# Designing a nanobody against the 5'-nucleotidase SurE

The target was the 5'-nucleotidase SurE from Natronomonas pharaonis.

Target sequence: MDVLLTNDDGIDAVGIRALYDALAEVADVTAVAPADDQSAVGRQLSRTVELHDHELGYAVEGTPADCVIAGLGALDLDPDIVVAGCNEGANLGEYVLGRSGTVSAAVEAAFFGVPAIAASVYFPAGDVTIEEFDPDKTDFAEASRAVRYLVDNAIGAGVFDAADYLNVNAPLPPETGHAPMEITEPSHVYEMDGERDGETVRIQDHIWERMAEGTIPDPPGTDRRAVVEGRVSVSPLTAPHPTTGHEGLAGLAEKYQ

Starting nanobody, numbered sequentially: EVQLVESGGGLVQPGGSLRLSCAASGRITNIYAKGWYRQAPGKGRELVAGIYSSARYTGYADSVKGRFTISRDNAKNTLYLQMNSLRPEDTAVYYCAFSSVVYLKFNEKVFTYWGQGTLVTVSS

Predicted structure:
Amino acid sequence: MDVLLTNDDGIDAVGIRALYDALAEVADVTAVAPADDQSAVGRQLSRTVELHDHELGYAVEGTPADCVIAGLGALDLDPDIVVAGCNEGANLGEYVLGRSGTVSAAVEAAFFGVPAIAASVYFPAGDVTIEEFDPDKTDFAEASRAVRYLVDNAIGAGVFDAADYLNVNAPLPPETGHAPMEITEPSHVYEMDGERDGETVRIQDHIWERMAEGTIPDPPGTDRRAVVEGRVSVSPLTAPHPTTGHEGLAGLAEKYQ
Amino acid sequence: EVQLVESGGGLVQPGGSLRLSCAASGRITNIYAKGWYRQAPGKGRELVAGIYSSARYTGYADSVKGRFTISRDNAKNTLYLQMNSLRPEDTAVYYCAFSSVVYLKFNEKVFTYWGQGTLVTVSS
């Protein structure tokens, strides 16, 4: 089993090192990942990138998508699967899939025809008693355990005959035991908002506060519900957008002059 | 069916110390947060300390920071609260609580299991 490992936080980030160590137990792992943090870049591409040797593989002066293209298209790696992660921060809900650099790397691999897993950890928002998280490798233990299990088993089970990639979101480790795994779909809940103050608009997502307070509206079977209830969420997804047919649109096309 | 039993309360002089224990029994799985609450006579229940994610993250109420320490021994299914430099205003019934859900706010609504409480009296 040969794994190409990438991320959007950069090749020296704690999450990719946690995944590297866990996956090395069951696979030959090569990291091809950004030299610097590339959060919030989505699916941006570069025309040319610089490649540097790294102890885990290669550092790329480019985006997560650039790393996947370089690894699959220019380096002689030929991996069986691409893993993007582990992201410091959850990637939950349908609306997030197009924004996430972590998810975008998995989508890029899927278009190359290579199975892919995007992996992230939910770090809850601050509380009166816990002001801010300071992540280390142990915070990624549930994600690492789940991704290692999927890398070792999912191809042989035929999972990627139907899914192009898996989006994995894990909670922090519980005090006792391990998080069970749930197969989910991305939630359709959308709570983005804008608040105007003069000539500025504050853009915010209210869902994070609801997750921290336990007041999410997300139904059972969705990714967000699974994570807040202490389960690893695995959403099997396709990379191509589906289309829908409609006679009204076809009629408009016939009348178009 | 998780049962929580607190012990170690009692009468102590100001400046003294006590160690509270919370013994957990029954099926203990998927516990994400553990905490201590207290309720003074005629007042509401308030958070004292919380512990989360294999003890990597702990938090304290401002009134107890530097004096109280939360800890646990998962092999014995026991949560502890070391209370030092006790003051009369620390007089309360102390409750332990466990949560089976991933919520970071240590409020009563998110805790699944509660003990019966142990009385701490700090008297001068």

All structures and binding effects here were computed and would need confirming by experiment.

## The three binding loops

The first trial put asparagine in place of the binder's Arg56, in CDR2. The starting design had no reliable pose, so the arginine had no known partners. Introducing asparagine was predicted to lower binding. The pose remained uncertain, leaving no contacts to explain the loss, and arginine stayed.

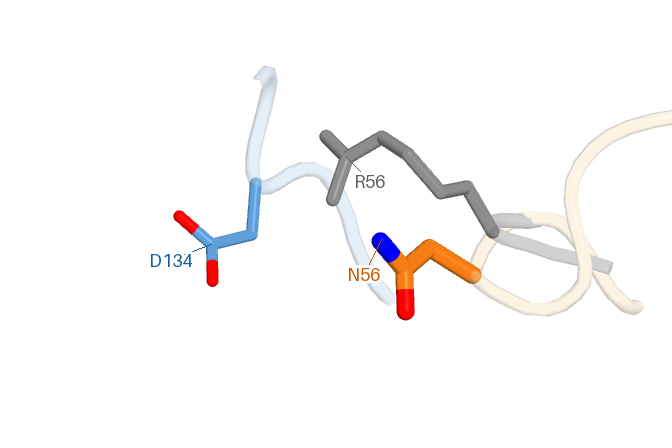
Position 56 near target Asp134, with the old binder laid onto the new pose, the old arginine gray, the new asparagine orange and the target blue. Only one of the repeated predictions is pictured each time, with dashes for its possible hydrogen bonds; a bond that most other predictions lack is treated as absent in the text.

Next came histidine in place of the binder's Lys34, in CDR1, also without known partners. Predicted affinity for this variant went down. Again no dependable pose emerged to suggest why, and the starting design remained the parent sequence.

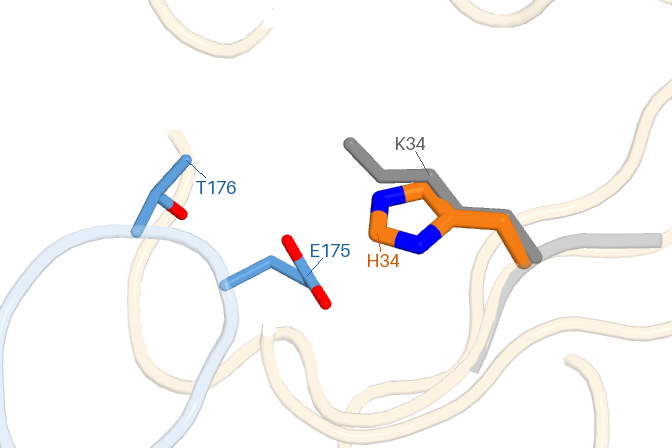
Histidine in place of Lys34, with target Glu175 and Thr176.

The third trial combined tryptophan in place of Tyr32, in CDR1, with leucine in place of Val101, in CDR3. Neither old residue had a defined contact. When both changes were applied, predicted binding went up, and the variant became the parent sequence. Trp32 hydrogen-bonded to the backbone of target Leu172 and lay against Pro173, Pro174 and Gly230, while Leu101 rested on target Glu229. Prolines offer good surfaces for a broad aromatic ring, which may have helped settle the pose, although neither change was tested alone.

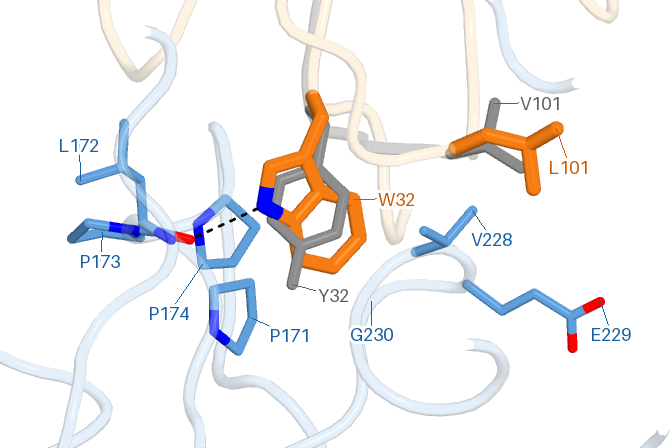
Tryptophan in place of Tyr32 and leucine in place of Val101, with target Pro171 to Pro174 and Val228 to Gly230.

## CDR3 and the neighboring helices

Tryptophan was then tried in place of Leu104, which touched target Pro124, Ala125 and Asp127. Introducing it left predicted binding about the same. The ring met target Pro124, Ile130 and Ala212, and the residue's backbone hydrogen-bonded to Thr129. The new contacts perhaps only offset those surrendered, and the parent sequence kept leucine.

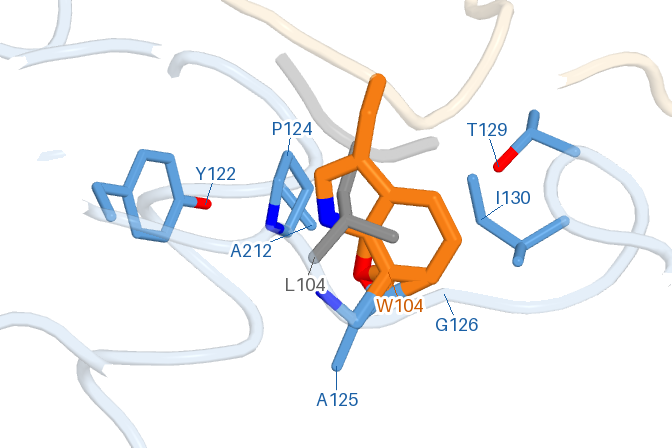
Tryptophan in place of Leu104, with target residues including Pro124, Thr129, Ile130 and Ala212.

The following trial put asparagine in place of Leu101, which leaned on target Glu229. Predicted affinity stayed roughly level. Asparagine only grazed target Val228, suggesting that leucine's packing contributed little at this stage. The change was not kept.

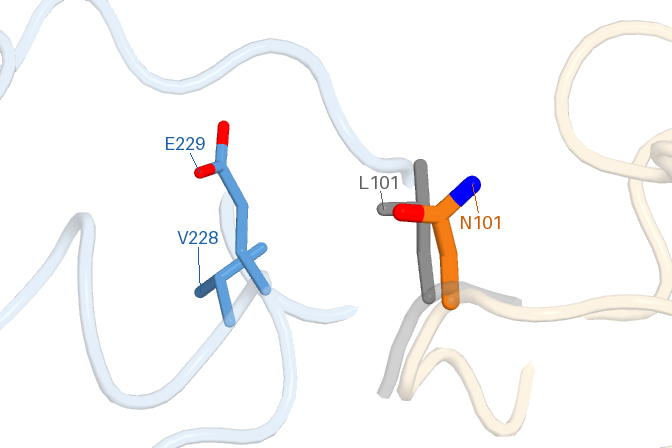
Asparagine in place of Leu101, with target Val228 and Glu229.

Valine in place of Tyr103 was paired with serine in place of Lys105. The tyrosine had covered target Met211, Ala212, Gly214 and Val228. The lysine had contacted target Asp127 and Ala212 and formed a salt bridge with Glu213. With both changes applied, modelled binding rose, giving a new parent sequence. Val103 merely brushed target Pro124, Met211 and Ala212, Ser105 sat against Ala212, and the binder's Tyr57 left target Leu172. These sparser contacts did not explain the gain.

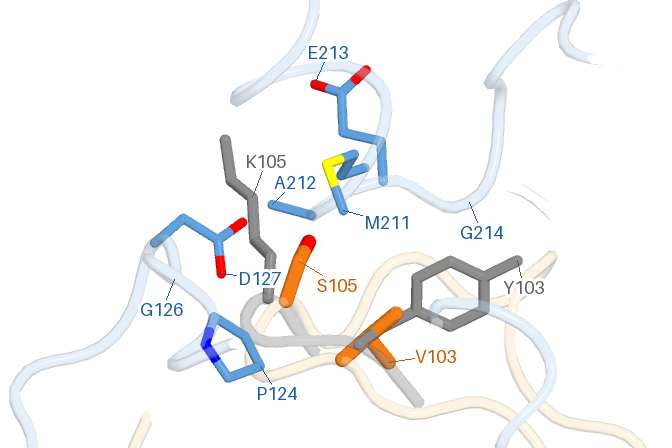
Serine in place of Lys105 and valine in place of Tyr103, with target residues including Asp127 and Met211 to Gly214.

Next was tyrosine in place of Asn107, which lightly touched target Glu213. Introducing tyrosine lowered predicted binding, so asparagine stayed. The ring did pack against Glu213, but covering a carboxylate without pairing its charge may have cost more than it returned.

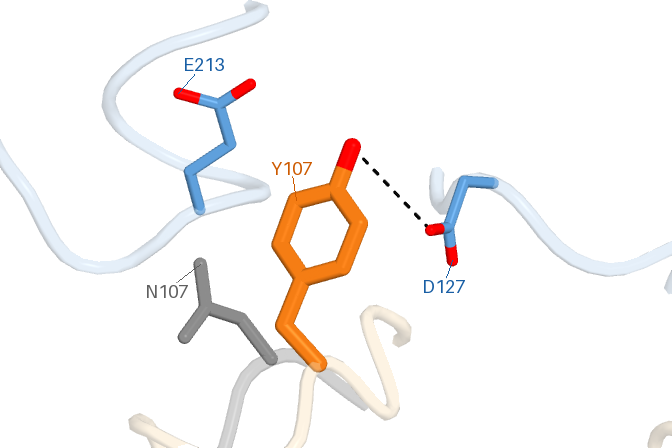
Tyrosine in place of Asn107, with target Asp127 and Glu213.

Phenylalanine was tried in place of Leu101, still resting on target Glu229. Predicted affinity fell, and leucine was retained. The ring reached target Val228 as well as Glu229. Elsewhere, the binder's Phe106 gained contact with target Asp127, while its Val110 lost Glu213. Since asparagine had been tolerated here, the rigid bulk of the ring may have displaced the loop.

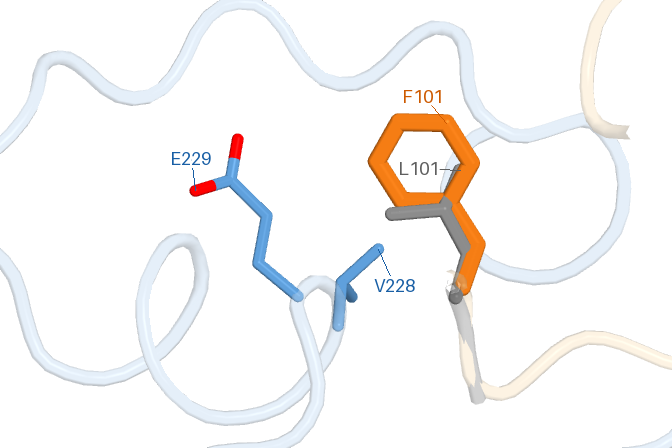
Phenylalanine in place of Leu101, with target Val228 and Glu229.

Two original residues were then tested together: valine in place of Leu101, which contacted target Glu229, and lysine in place of Ser105, which contacted Ala212. With both applied, computed binding dropped sharply, and the parent sequence stood. Lys105 formed salt bridges with target Glu209 and Glu213, and Val101 packed against Val228. However, the binder's Ile28 lost a hydrogen bond to target Thr176, and its Val102 left Pro171. Those losses may have outweighed the charge pairs, but neither change could be blamed individually.

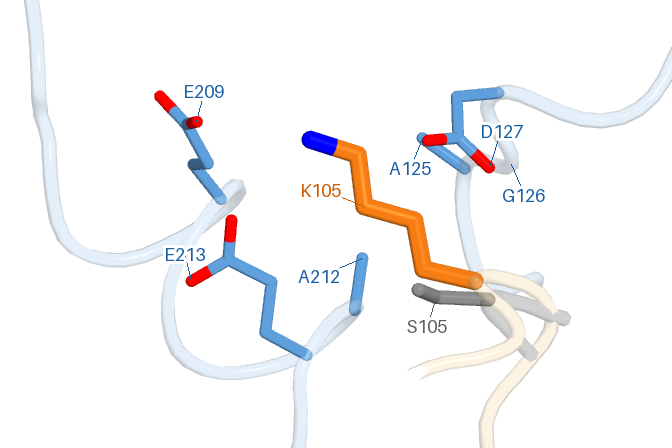
Lysine in place of Ser105, with target residues including Asp127, Glu209, Ala212 and Glu213.

## CDR2 and the facing target loops

Valine was placed in CDR2 in place of Ser54, which made hydrogen bonds with target Pro174 and Glu175. Introducing valine raised predicted binding, and it was carried forward. It nestled against target Leu172 and Pro173, while the binder's Leu47, Tyr52 and Ser53 gained contacts with target Val128, Ile130 and Pro174, respectively. The binder's Ile31 and Trp32 each lost a hydrogen bond, and Lys34 lost some packing. Nonpolar contact apparently suited this leucine and proline surface well enough to compensate.

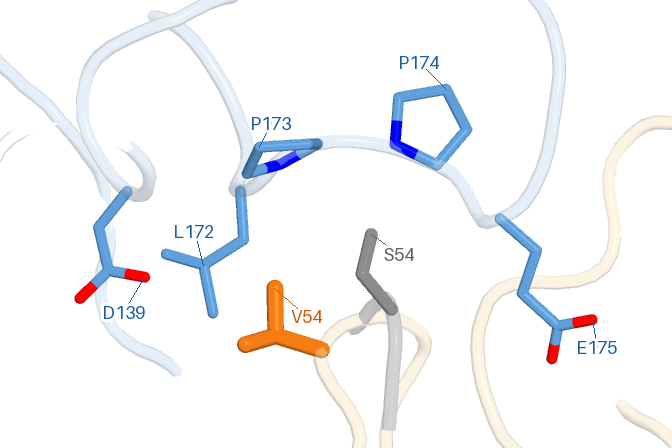
Valine in place of Ser54, with target Asp139 and Leu172 to Glu175.

A broader trial used serine in place of Lys34, tyrosine in place of Gly59, methionine in place of Leu101 and glycine in place of Ser105. Lys34 had formed a salt bridge with target Glu175, and Gly59 had skimmed Val128 and Thr129. Leu101 had packed against target Val228 and Glu229, and Ser105 had hydrogen-bonded to Asp127 and touched Glu213. Predicted affinity went down steeply, and all four were discarded. Tyr59 met target Val128, but Met101 scarcely reached Val228, and Ser34 and Gly105 had no stable partners. Losing polar links to two acidic patches plausibly contributed.

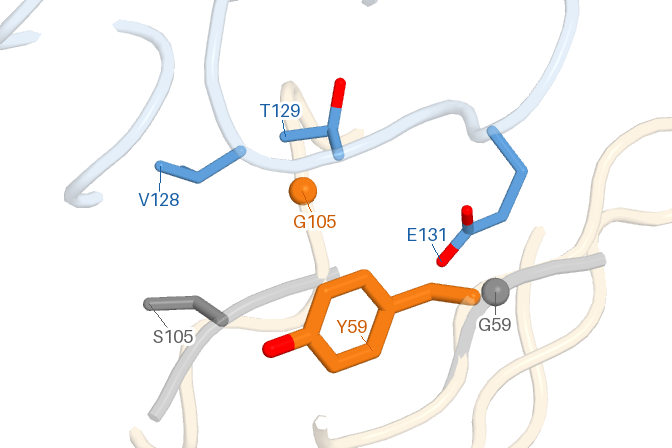
Glycine in place of Ser105 and tyrosine in place of Gly59, with target Val128, Thr129 and Glu131 and the old binder laid onto the new pose.

## The CDR3 tip and its surroundings

Asparagine was tried in place of Phe106, which packed against target Asp127 and Val128 and hydrogen-bonded to Asp127 through its backbone. With this change applied, predicted binding increased, and the variant became the parent sequence. Only the backbone bond survived. The ring was evidently dispensable in this arrangement, and a polar side chain may have sat more easily beside the aspartate.

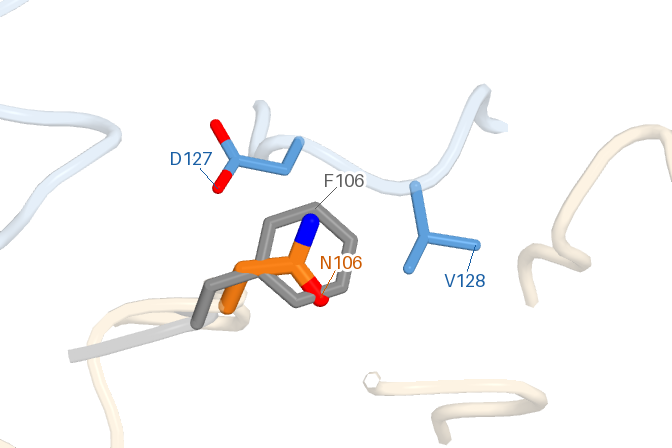
Asparagine in place of Phe106, with target Asp127 and Val128.

The next trial combined threonine in place of Ser100, tryptophan in place of Leu104, lysine in place of Ser105 and phenylalanine in place of Asn106. Ser100 had grazed target Glu229, the other three had hydrogen-bonded to Asp127, and Ser105 had also touched Glu213. Introducing the set raised predicted binding, and all four were kept.

Trp104 lay among target Tyr122, Pro124, Val128, Ile130, Phe133, Leu172 and Ala212, with backbone hydrogen bonds to Thr129 and Ala212. Lys105 formed salt bridges with target Asp127, Glu209 and Glu213. Phe106 moved onto target Thr129 and Ile130, while Thr100 still only grazed Glu229. Tryptophan, lysine and phenylalanine had shown no advantage at these positions earlier, so their value probably depended on one another or on intervening changes.

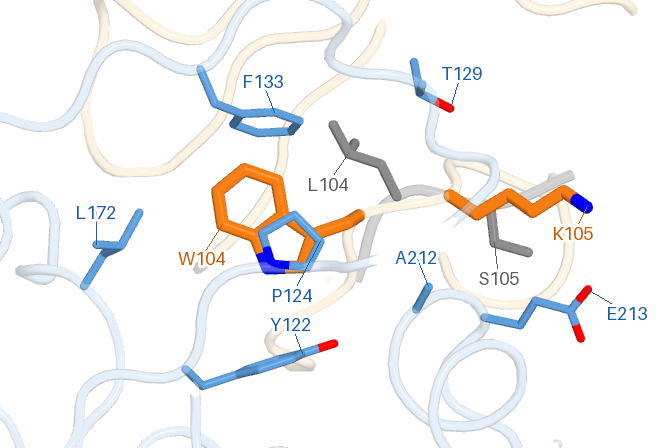
Tryptophan in place of Leu104 and lysine in place of Ser105, with target Tyr122, Pro124, Thr129, Phe133, Leu172, Ala212 and Glu213.

Another trial put threonine in place of Asn30, arginine in place of Gly50, isoleucine in place of Thr58 and threonine in place of Leu101. Asn30 had hydrogen-bonded to the backbone of target Glu229. Gly50 and Thr58 had made light contacts around target Ile130, and Leu101 around Val228. Predicted affinity fell greatly, and the parent sequence was retained. All four replacements made only glancing contacts, the Asn30 bond disappeared, and the binder's Trp104 lost target Phe133 and its backbone bond to Thr129. The set may have unseated the tryptophan, though no single cause was isolated.

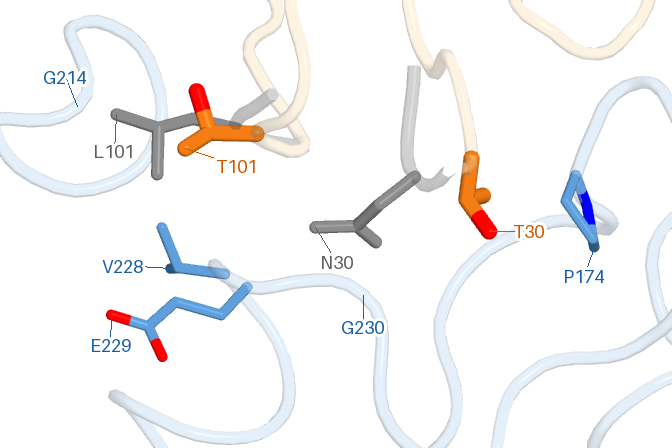
Threonine in place of both Leu101 and Asn30, with target Pro174, Gly214 and Val228 to Gly230.

## The whole interface

The best design came from the thirteenth trial. It carried Trp32, Val54, Thr100, Leu101, Val103 and Trp104, and it had a confidently modelled interface and far better predicted binding than the start.

Final sequence: EVQLVESGGGLVQPGGSLRLSCAASGRITNIWAKGWYRQAPGKGRELVAGIYSVARYTGYADSVKGRFTISRDNAKNTLYLQMNSLRPEDTAVYYCAFSTLVVWKFNEKVFTYWGQGTLVTVSS

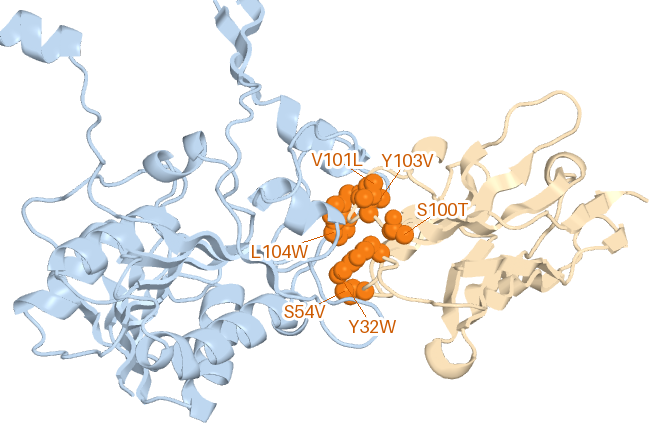
The final complex, with the target pale blue, the binder pale orange and side chains differing from the start as orange spheres.

The predictions favored nonpolar side chains on two target surfaces. The binder's Trp32 and Val54 covered the proline-rich stretch from Pro171 to Pro174. Its Trp104, given suitable neighbors, occupied the hydrophobic patch around target Pro124, Ile130 and Phe133, with Tyr57 and Phe106 alongside. Backbone hydrogen bonds from binder Val102, Trp104, Lys105 and Phe106 secured CDR3.

Around these surfaces, the modelled interface paired positive side chains with target acids: Lys34 and Arg72 with Glu175, Arg56 with Asp136 and Asp139, Lys65 with Glu131, and Lys105 with Asp127, Glu209 and Glu213. The predictions argued against asparagine at binder position 56, histidine at 34, phenylalanine at 101 and tyrosine at 107. They also discouraged assuming that an added contact or salt bridge would help regardless of the surrounding loop.